Interviewer: A phenylalanine on one helix of our target, the bacterial phosphate regulon transcriptional regulatory protein PhoB, is ringed by side chains from an 89-residue minibinder.

The target sequence is: MSNDKVLIVEDEKPISELIGFHLESQNYITKFAYDGETALESVESWLPDLVVLDWMLPNVSGIEVLKRIRRKDASKNIPVIMLTAKGQEDDKVRGFELGVDDYILKPFLPSELLARVKALLRRSKKRENDDNLIFQDIEIDLTSRRAKRQGRKLNLGPTEFNLLKFFIENKGRVFSRQQLLDNVWLNDAYVEPRTVDVHIRRLRKELNLSGGKDFIRTVRSAGYSIDTEL

The starting binder is: SRLSEEQVKRVLDLYFEFEASGDTEASRELREALLRVAMEGLRLYRSGGSVDELLDFIRRELEAIKDPEAARIFRRYVAEFERAAEETR

A model of the two together, with the target as the first chain:
Amino acid sequence: MSNDKVLIVEDEKPISELIGFHLESQNYITKFAYDGETALESVESWLPDLVVLDWMLPNVSGIEVLKRIRRKDASKNIPVIMLTAKGQEDDKVRGFELGVDDYILKPFLPSELLARVKALLRRSKKRENDDNLIFQDIEIDLTSRRAKRQGRKLNLGPTEFNLLKFFIENKGRVFSRQQLLDNVWLNDAYVEPRTVDVHIRRLRKELNLSGGKDFIRTVRSAGYSIDTEL
Amino acid sequence: SRLSEEQVKRVLDLYFEFEASGDTEASRELREALLRVAMEGLRLYRSGGSVDELLDFIRRELEAIKDPEAARIFRRYVAEFERAAEETR
């Protein structure tokens, strides 16, 4: 039975309470933050297993909260779902580049939120494994869920870690966006195919910060792979 | 009798269903009324309140709605809950 902790960051208190009730009915433990500063304090002190984060917050924006969560080792791997408004397509791309794991467009049904929370928490737990994986100069420690390239720690969110792991386990194979959704997002019905592109971009950027070869290959009209061919 | 978890979830879902419907006419007054009903349901549930207390609150919210079209839509949203609650009394 899940006792997973969910932090709800939403400045409208009534909405936070309604969301919290639905999560609690599924045996999640909930805590509320009504602004970005309180959210950061709660992340640090309470260490939630997942954060539901409104993009629009007073004072410290949801994007700034996300950036700070991703900077600290203790919280950088916590899954984050952003609540967004219709028409914020450019903000979605920027959010994924900064480490958002998923988005929910407002207005939403509680069933949609519950499904995405469950899916992200399942993926986080499925990452438990004892073996190390090695591909060229990239090393994944499956036990600690850390990745390095040439000794440099990679700053990967949970989804990027799983994506890298999947590629290394299947090196040389080309996967379409749908195949990546099926295998890395585990058939989550609420994830758009374009989400794959943004996570690939984030993974590629982090892998290549130190100037090594770009092992992530885009195959025009077919998808993505990890291999040694240019 | 005391509000059940299922009765509270149903009342909360009325708000979310309204928001998701895209129904915009008279929507601000109706939105606020449904939100107040949801919050009162939750408050009563946590305090051990009765379904009759929630039904009374819903009745007062309906009476407070100024726009006749909003009142008619509000009545439509709460009707199933009211009927189900009366059957379990």

How do they meet?

Designer: Binder helices 1 and 2 lie against that residue, target F21, and nearby L18 and H22, while helix 1 also reaches a target loop at L109. Every structure and every effect on binding here is a computational judgment, not a measurement.

Interviewer: The first mutant changes the binder's F to L at position 16 and M to R at position 39. F16, in helix 1, touches target L18, H22 and P110; M39, in helix 2, touches target P14, E17 and L18. Gain, loss, or no real change?

Designer: A large predicted loss. No reliable binding arrangement emerges, so I can't apportion blame. The starting binder remains the parent sequence.

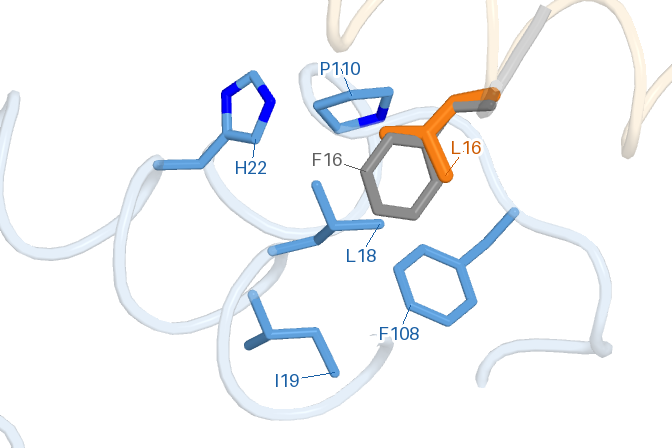
F to L at position 16 near target L18, H22 and P110, with the old side chain gray, the new one orange and target residues blue. Here and below, any dashes link polar atoms that lie close in one sampled model; the text follows the consensus of the predictions, so the two can differ.

Interviewer: Binder L42, in helix 2, rests against target E17 and F21. Which way does L to N at position 42 shift affinity?

Designer: Sharply downward, in the prediction. Asparagine only grazes target E17, L18 and F21, and binder R46 switches its salt bridge from target E17 to E24. A polar amide probably covers the aromatic ring poorly.

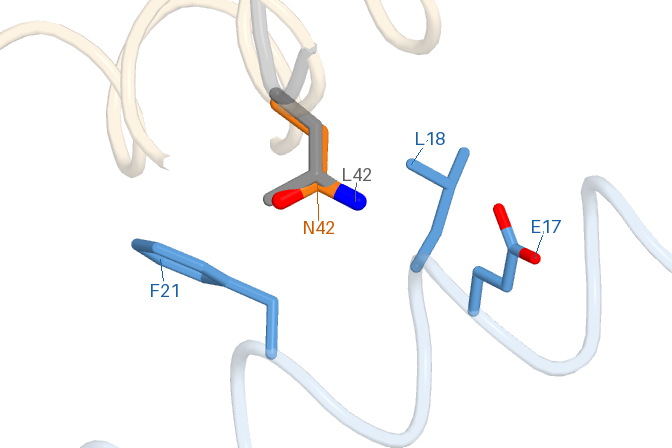
L to N at position 42, with target E17, L18 and F21.

Interviewer: Binder A20, in helix 1, touches target L109. Is the mutant with A to V at position 20 a stronger binder?

Designer: Yes, it's predicted to be stronger, and it becomes the parent sequence. Valine reaches target P107 and F108 as well as L109, so its extra methyl groups seem to fill space beside this nonpolar loop.

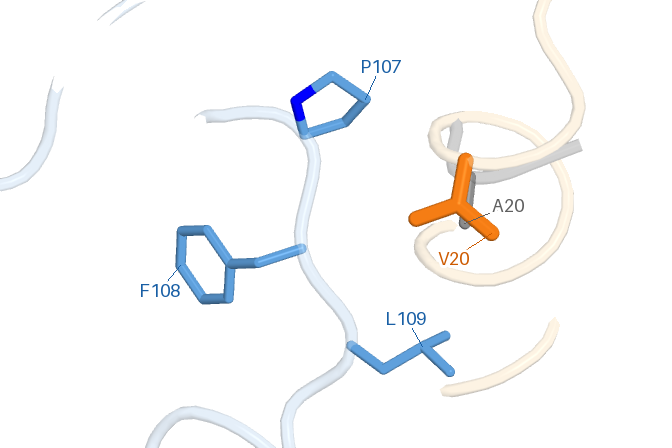
A to V at position 20, with target P107, F108 and L109.

Interviewer: With valine against those loop residues, what consequence does V to L at position 20 have?

Designer: Modelled binding weakens, so valine stays. Leucine touches the same residues, leaving the contacts no help as an explanation. Perhaps its longer shape fits less comfortably.

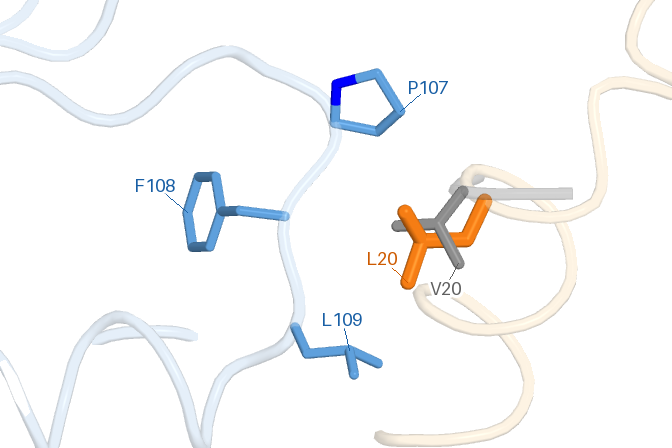
V to L at position 20, with target P107, F108 and L109.

Interviewer: Binder E19, in helix 1, lies against target P107. Say we put in E to I at position 19. Gain or loss?

Designer: A predicted loss. Isoleucine still meets P107, and binder F16 picks up target H22, but the salt bridge between binder R31 and target E12 disappears, which may be the cost.

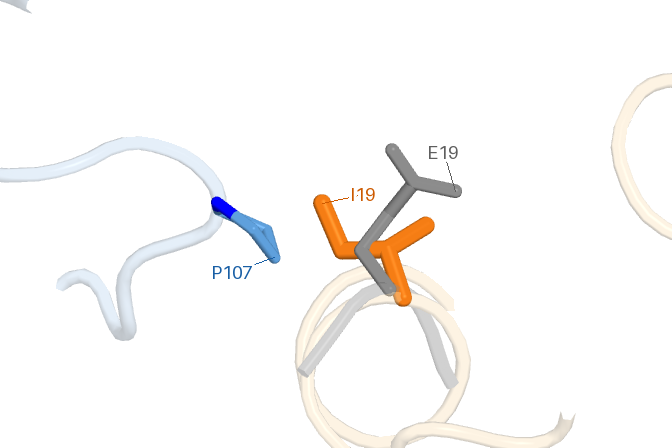
E to I at position 19, with target P107.

Interviewer: Take E to D at position 19, beside target P107, with R to M at position 46, where the helix 2 arginine pairs with target E17. Where does affinity go?

Designer: It's expected to fall steeply, and the binder has no dependable placement. Methionine can't form a salt bridge, and aspartate has less reach than glutamate; either could matter.

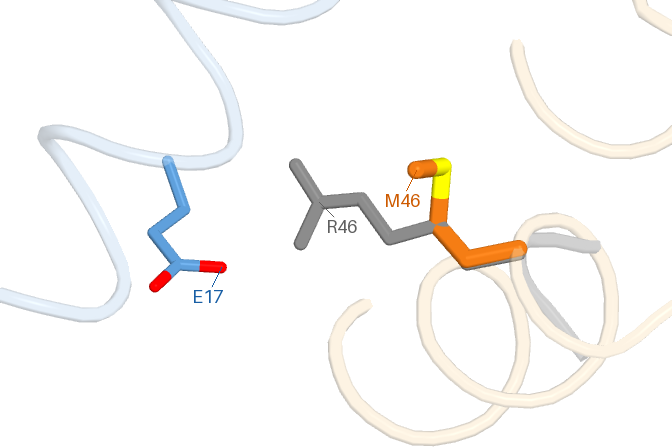
R to M at position 46, overlaid on the parent sequence's pose, with target E17.

Interviewer: Binder D13, in helix 1, hydrogen-bonds to target H22, and binder L42 covers target E17 and F21. Do D to R at position 13 and L to Q at position 42 make a stronger binder?

Designer: No, a much weaker one is predicted, with no clear docking. Another polar residue at 42 may hurt as asparagine does, but the change at 13 could contribute too.

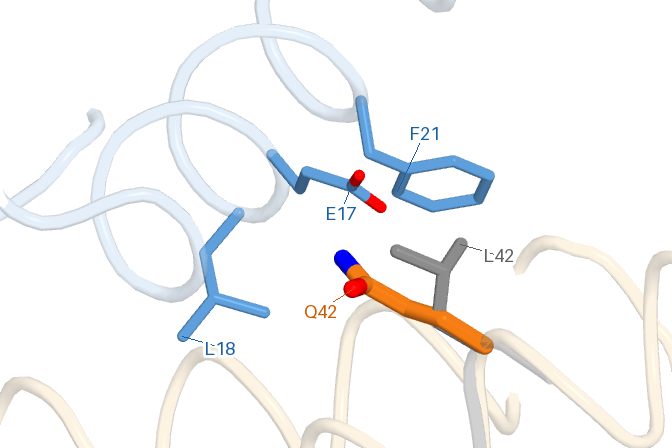
L to Q at position 42, overlaid on the parent sequence's pose, with target E17, L18 and F21.

Interviewer: What follows from D to I at position 13 with V to Y at position 20? They replace the partner of target H22 and the valine against the target loop.

Designer: Computed binding becomes far weaker, and the placement is uncertain. Isoleucine's side chain can't hydrogen-bond, and tyrosine may crowd the loop, though I can't separate the two effects.

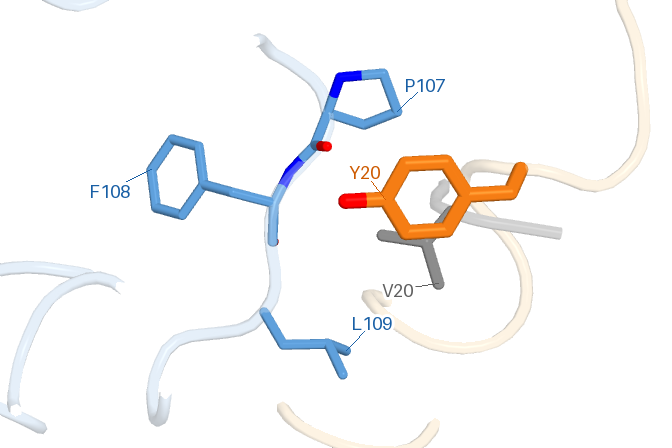
V to Y at position 20, overlaid on the parent sequence's pose, with target P107, F108 and L109.

Interviewer: Suppose we trim the glutamate touching target P107, with E to A at position 19. Gain, loss, or neither?

Designer: A large predicted loss. As with isoleucine, the P107 contact persists and binder F16 gains target H22, while binder R31 loses target E12. The contacts don't show why alanine fares worse.

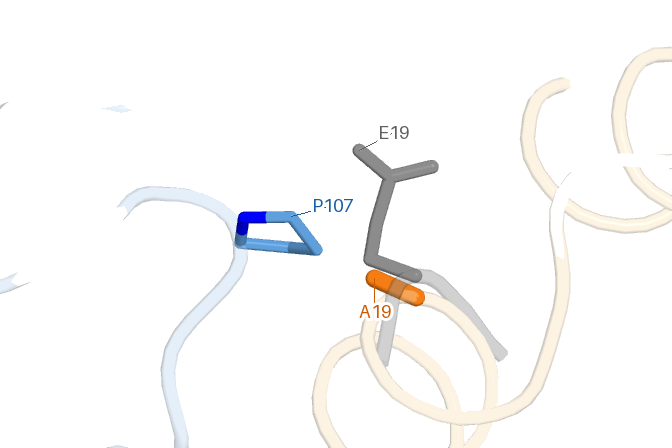
E to A at position 19, with target P107.

Interviewer: At that same contact with target P107, which direction does E to L at position 19 take affinity?

Designer: Downward, by the prediction. Leucine keeps the contact, but again the bridge from binder R31 to target E12 goes. Glutamate may help hold that arginine in place.

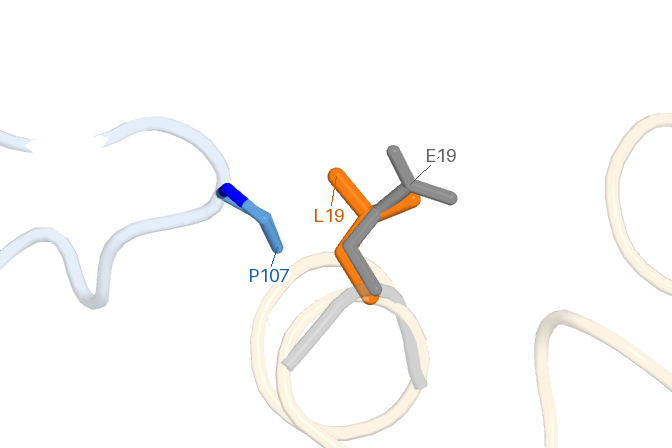
E to L at position 19, with target P107.

Interviewer: Now combine E to Y at position 19, next to target P107, with M to Q at position 39, where methionine spans target P14, E17 and L18. Is that stronger?

Designer: No, it's modelled as far weaker. Tyrosine touches P107, glutamine retains only P14, and binder R31 again loses its bridge. Both the missing charge pair and the reduced packing plausibly count.

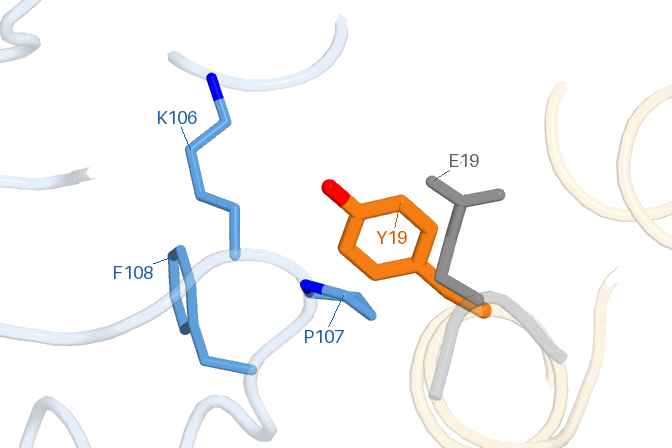
E to Y at position 19, with target K106, P107 and F108.

Interviewer: Binder K9, in helix 1, leans on target F21. What does K to L at position 9 do to binding?

Designer: Predicted binding strengthens, and this change joins V20 in the parent sequence. Leucine contacts target F21, H22 and S25; binder E5 also gains target S25, and binder F16 gains target H22. A branched, uncharged side chain probably suits the surface around those rings better.

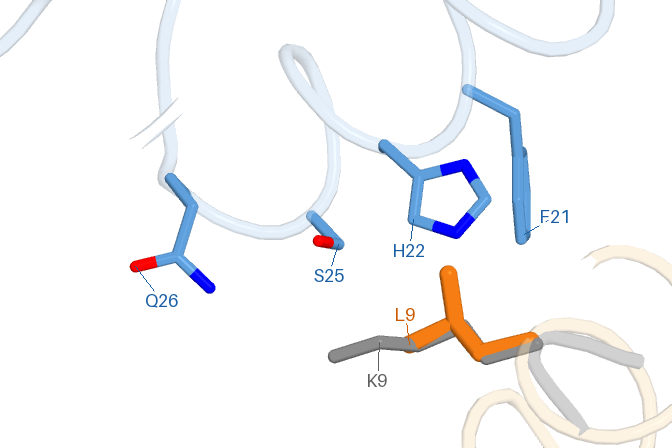
K to L at position 9, with target F21, H22, S25 and Q26.

Interviewer: Also in helix 1, V11 has no consistent target contact, while L12 touches target L18, F21 and H22. Say we make V to L at position 11 and L to V at position 12. Gain or loss?

Designer: A predicted gain, and both enter the parent sequence. Binder L11 still has no stable contact, and V12 keeps only target L18 and H22. Binder R46 adds a salt bridge to target E24, while binder Y15 loses target L18 and binder F16 loses target H22. The helices may settle differently, but neither change can be credited alone.

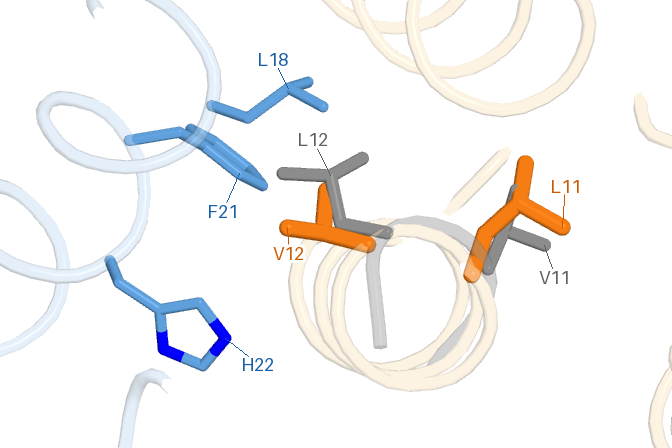
L to V at position 12 and V to L at position 11, with target L18, F21 and H22.

Interviewer: Binder F16 now sits against target I15, L18 and P110. Which way does F to L at position 16, by itself, move affinity?

Designer: Far downward, as computed. Leucine holds only P110, although binder Y15 regains target L18. The larger ring seems necessary to span this hydrophobic patch.

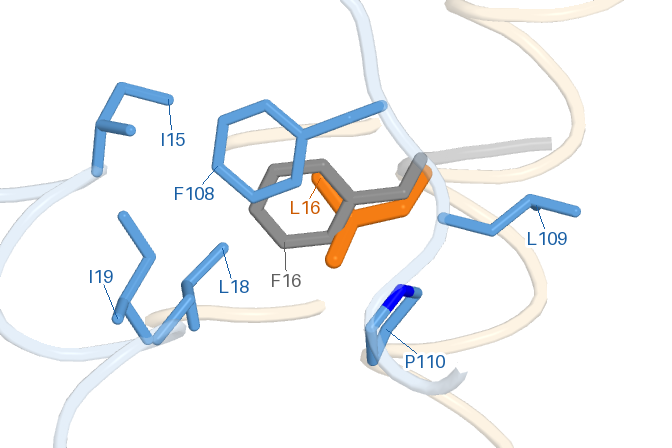
F to L at position 16, with target residues including I15, L18 and P110.

Interviewer: Binder L35, in helix 2, touches target P14. Does L to F at position 35 give a stronger binder?

Designer: No, it's predicted to be weaker. Phenylalanine reaches target P14, I15 and L18, but binder M39 loses target E17. The added bulk may disturb its neighbours' packing.

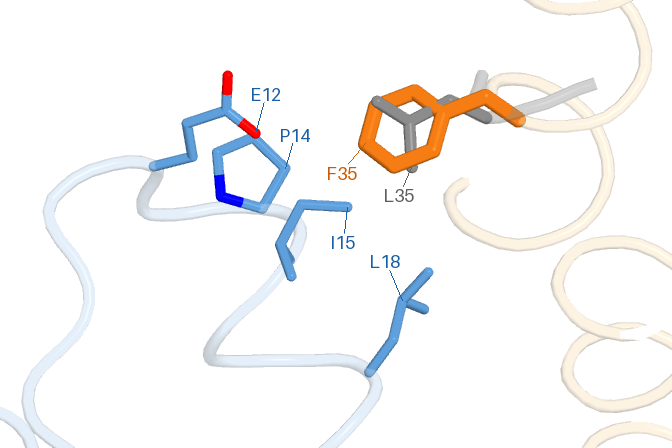
L to F at position 35, with target E12, P14, I15 and L18.

Interviewer: Which design comes out best overall?

Designer: The one carrying L9, L11, V12 and V20. Its predicted binding is far better than the starting binder's, with a confidently modelled interface.

Its sequence is: SRLSEEQVLRLVDLYFEFEVSGDTEASRELREALLRVAMEGLRLYRSGGSVDELLDFIRRELEAIKDPEAARIFRRYVAEFERAAEETR

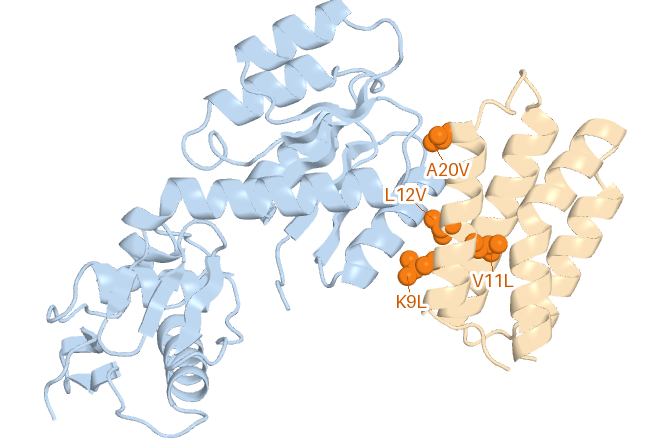
The final complex, with the target pale blue, the binder pale orange and side chains that differ from the start as orange spheres.

Interviewer: So what does this target want from a binder?

Designer: The predictions favor a hydrophobic face with carefully sized side chains: leucines at binder positions 9 and 42 around target F21, phenylalanine at 16 across target I15, L18 and P110, and valine at 20 against the target loop. They also favor binder L11 and V12 as a pair, and leucine over phenylalanine at 35.

Around that face, they favor keeping binder E19, apparently to support the bridge from binder R31 to target E12. The best design also retains binder D13 against target H22, M39 over target P14, E17 and L18, and R46 paired with target E17 and E24, although those three binder positions are only altered in double mutants. The predictions argue against a polar residue at 42, a smaller one at 16, and extra bulk beyond valine at 20 or leucine at 35.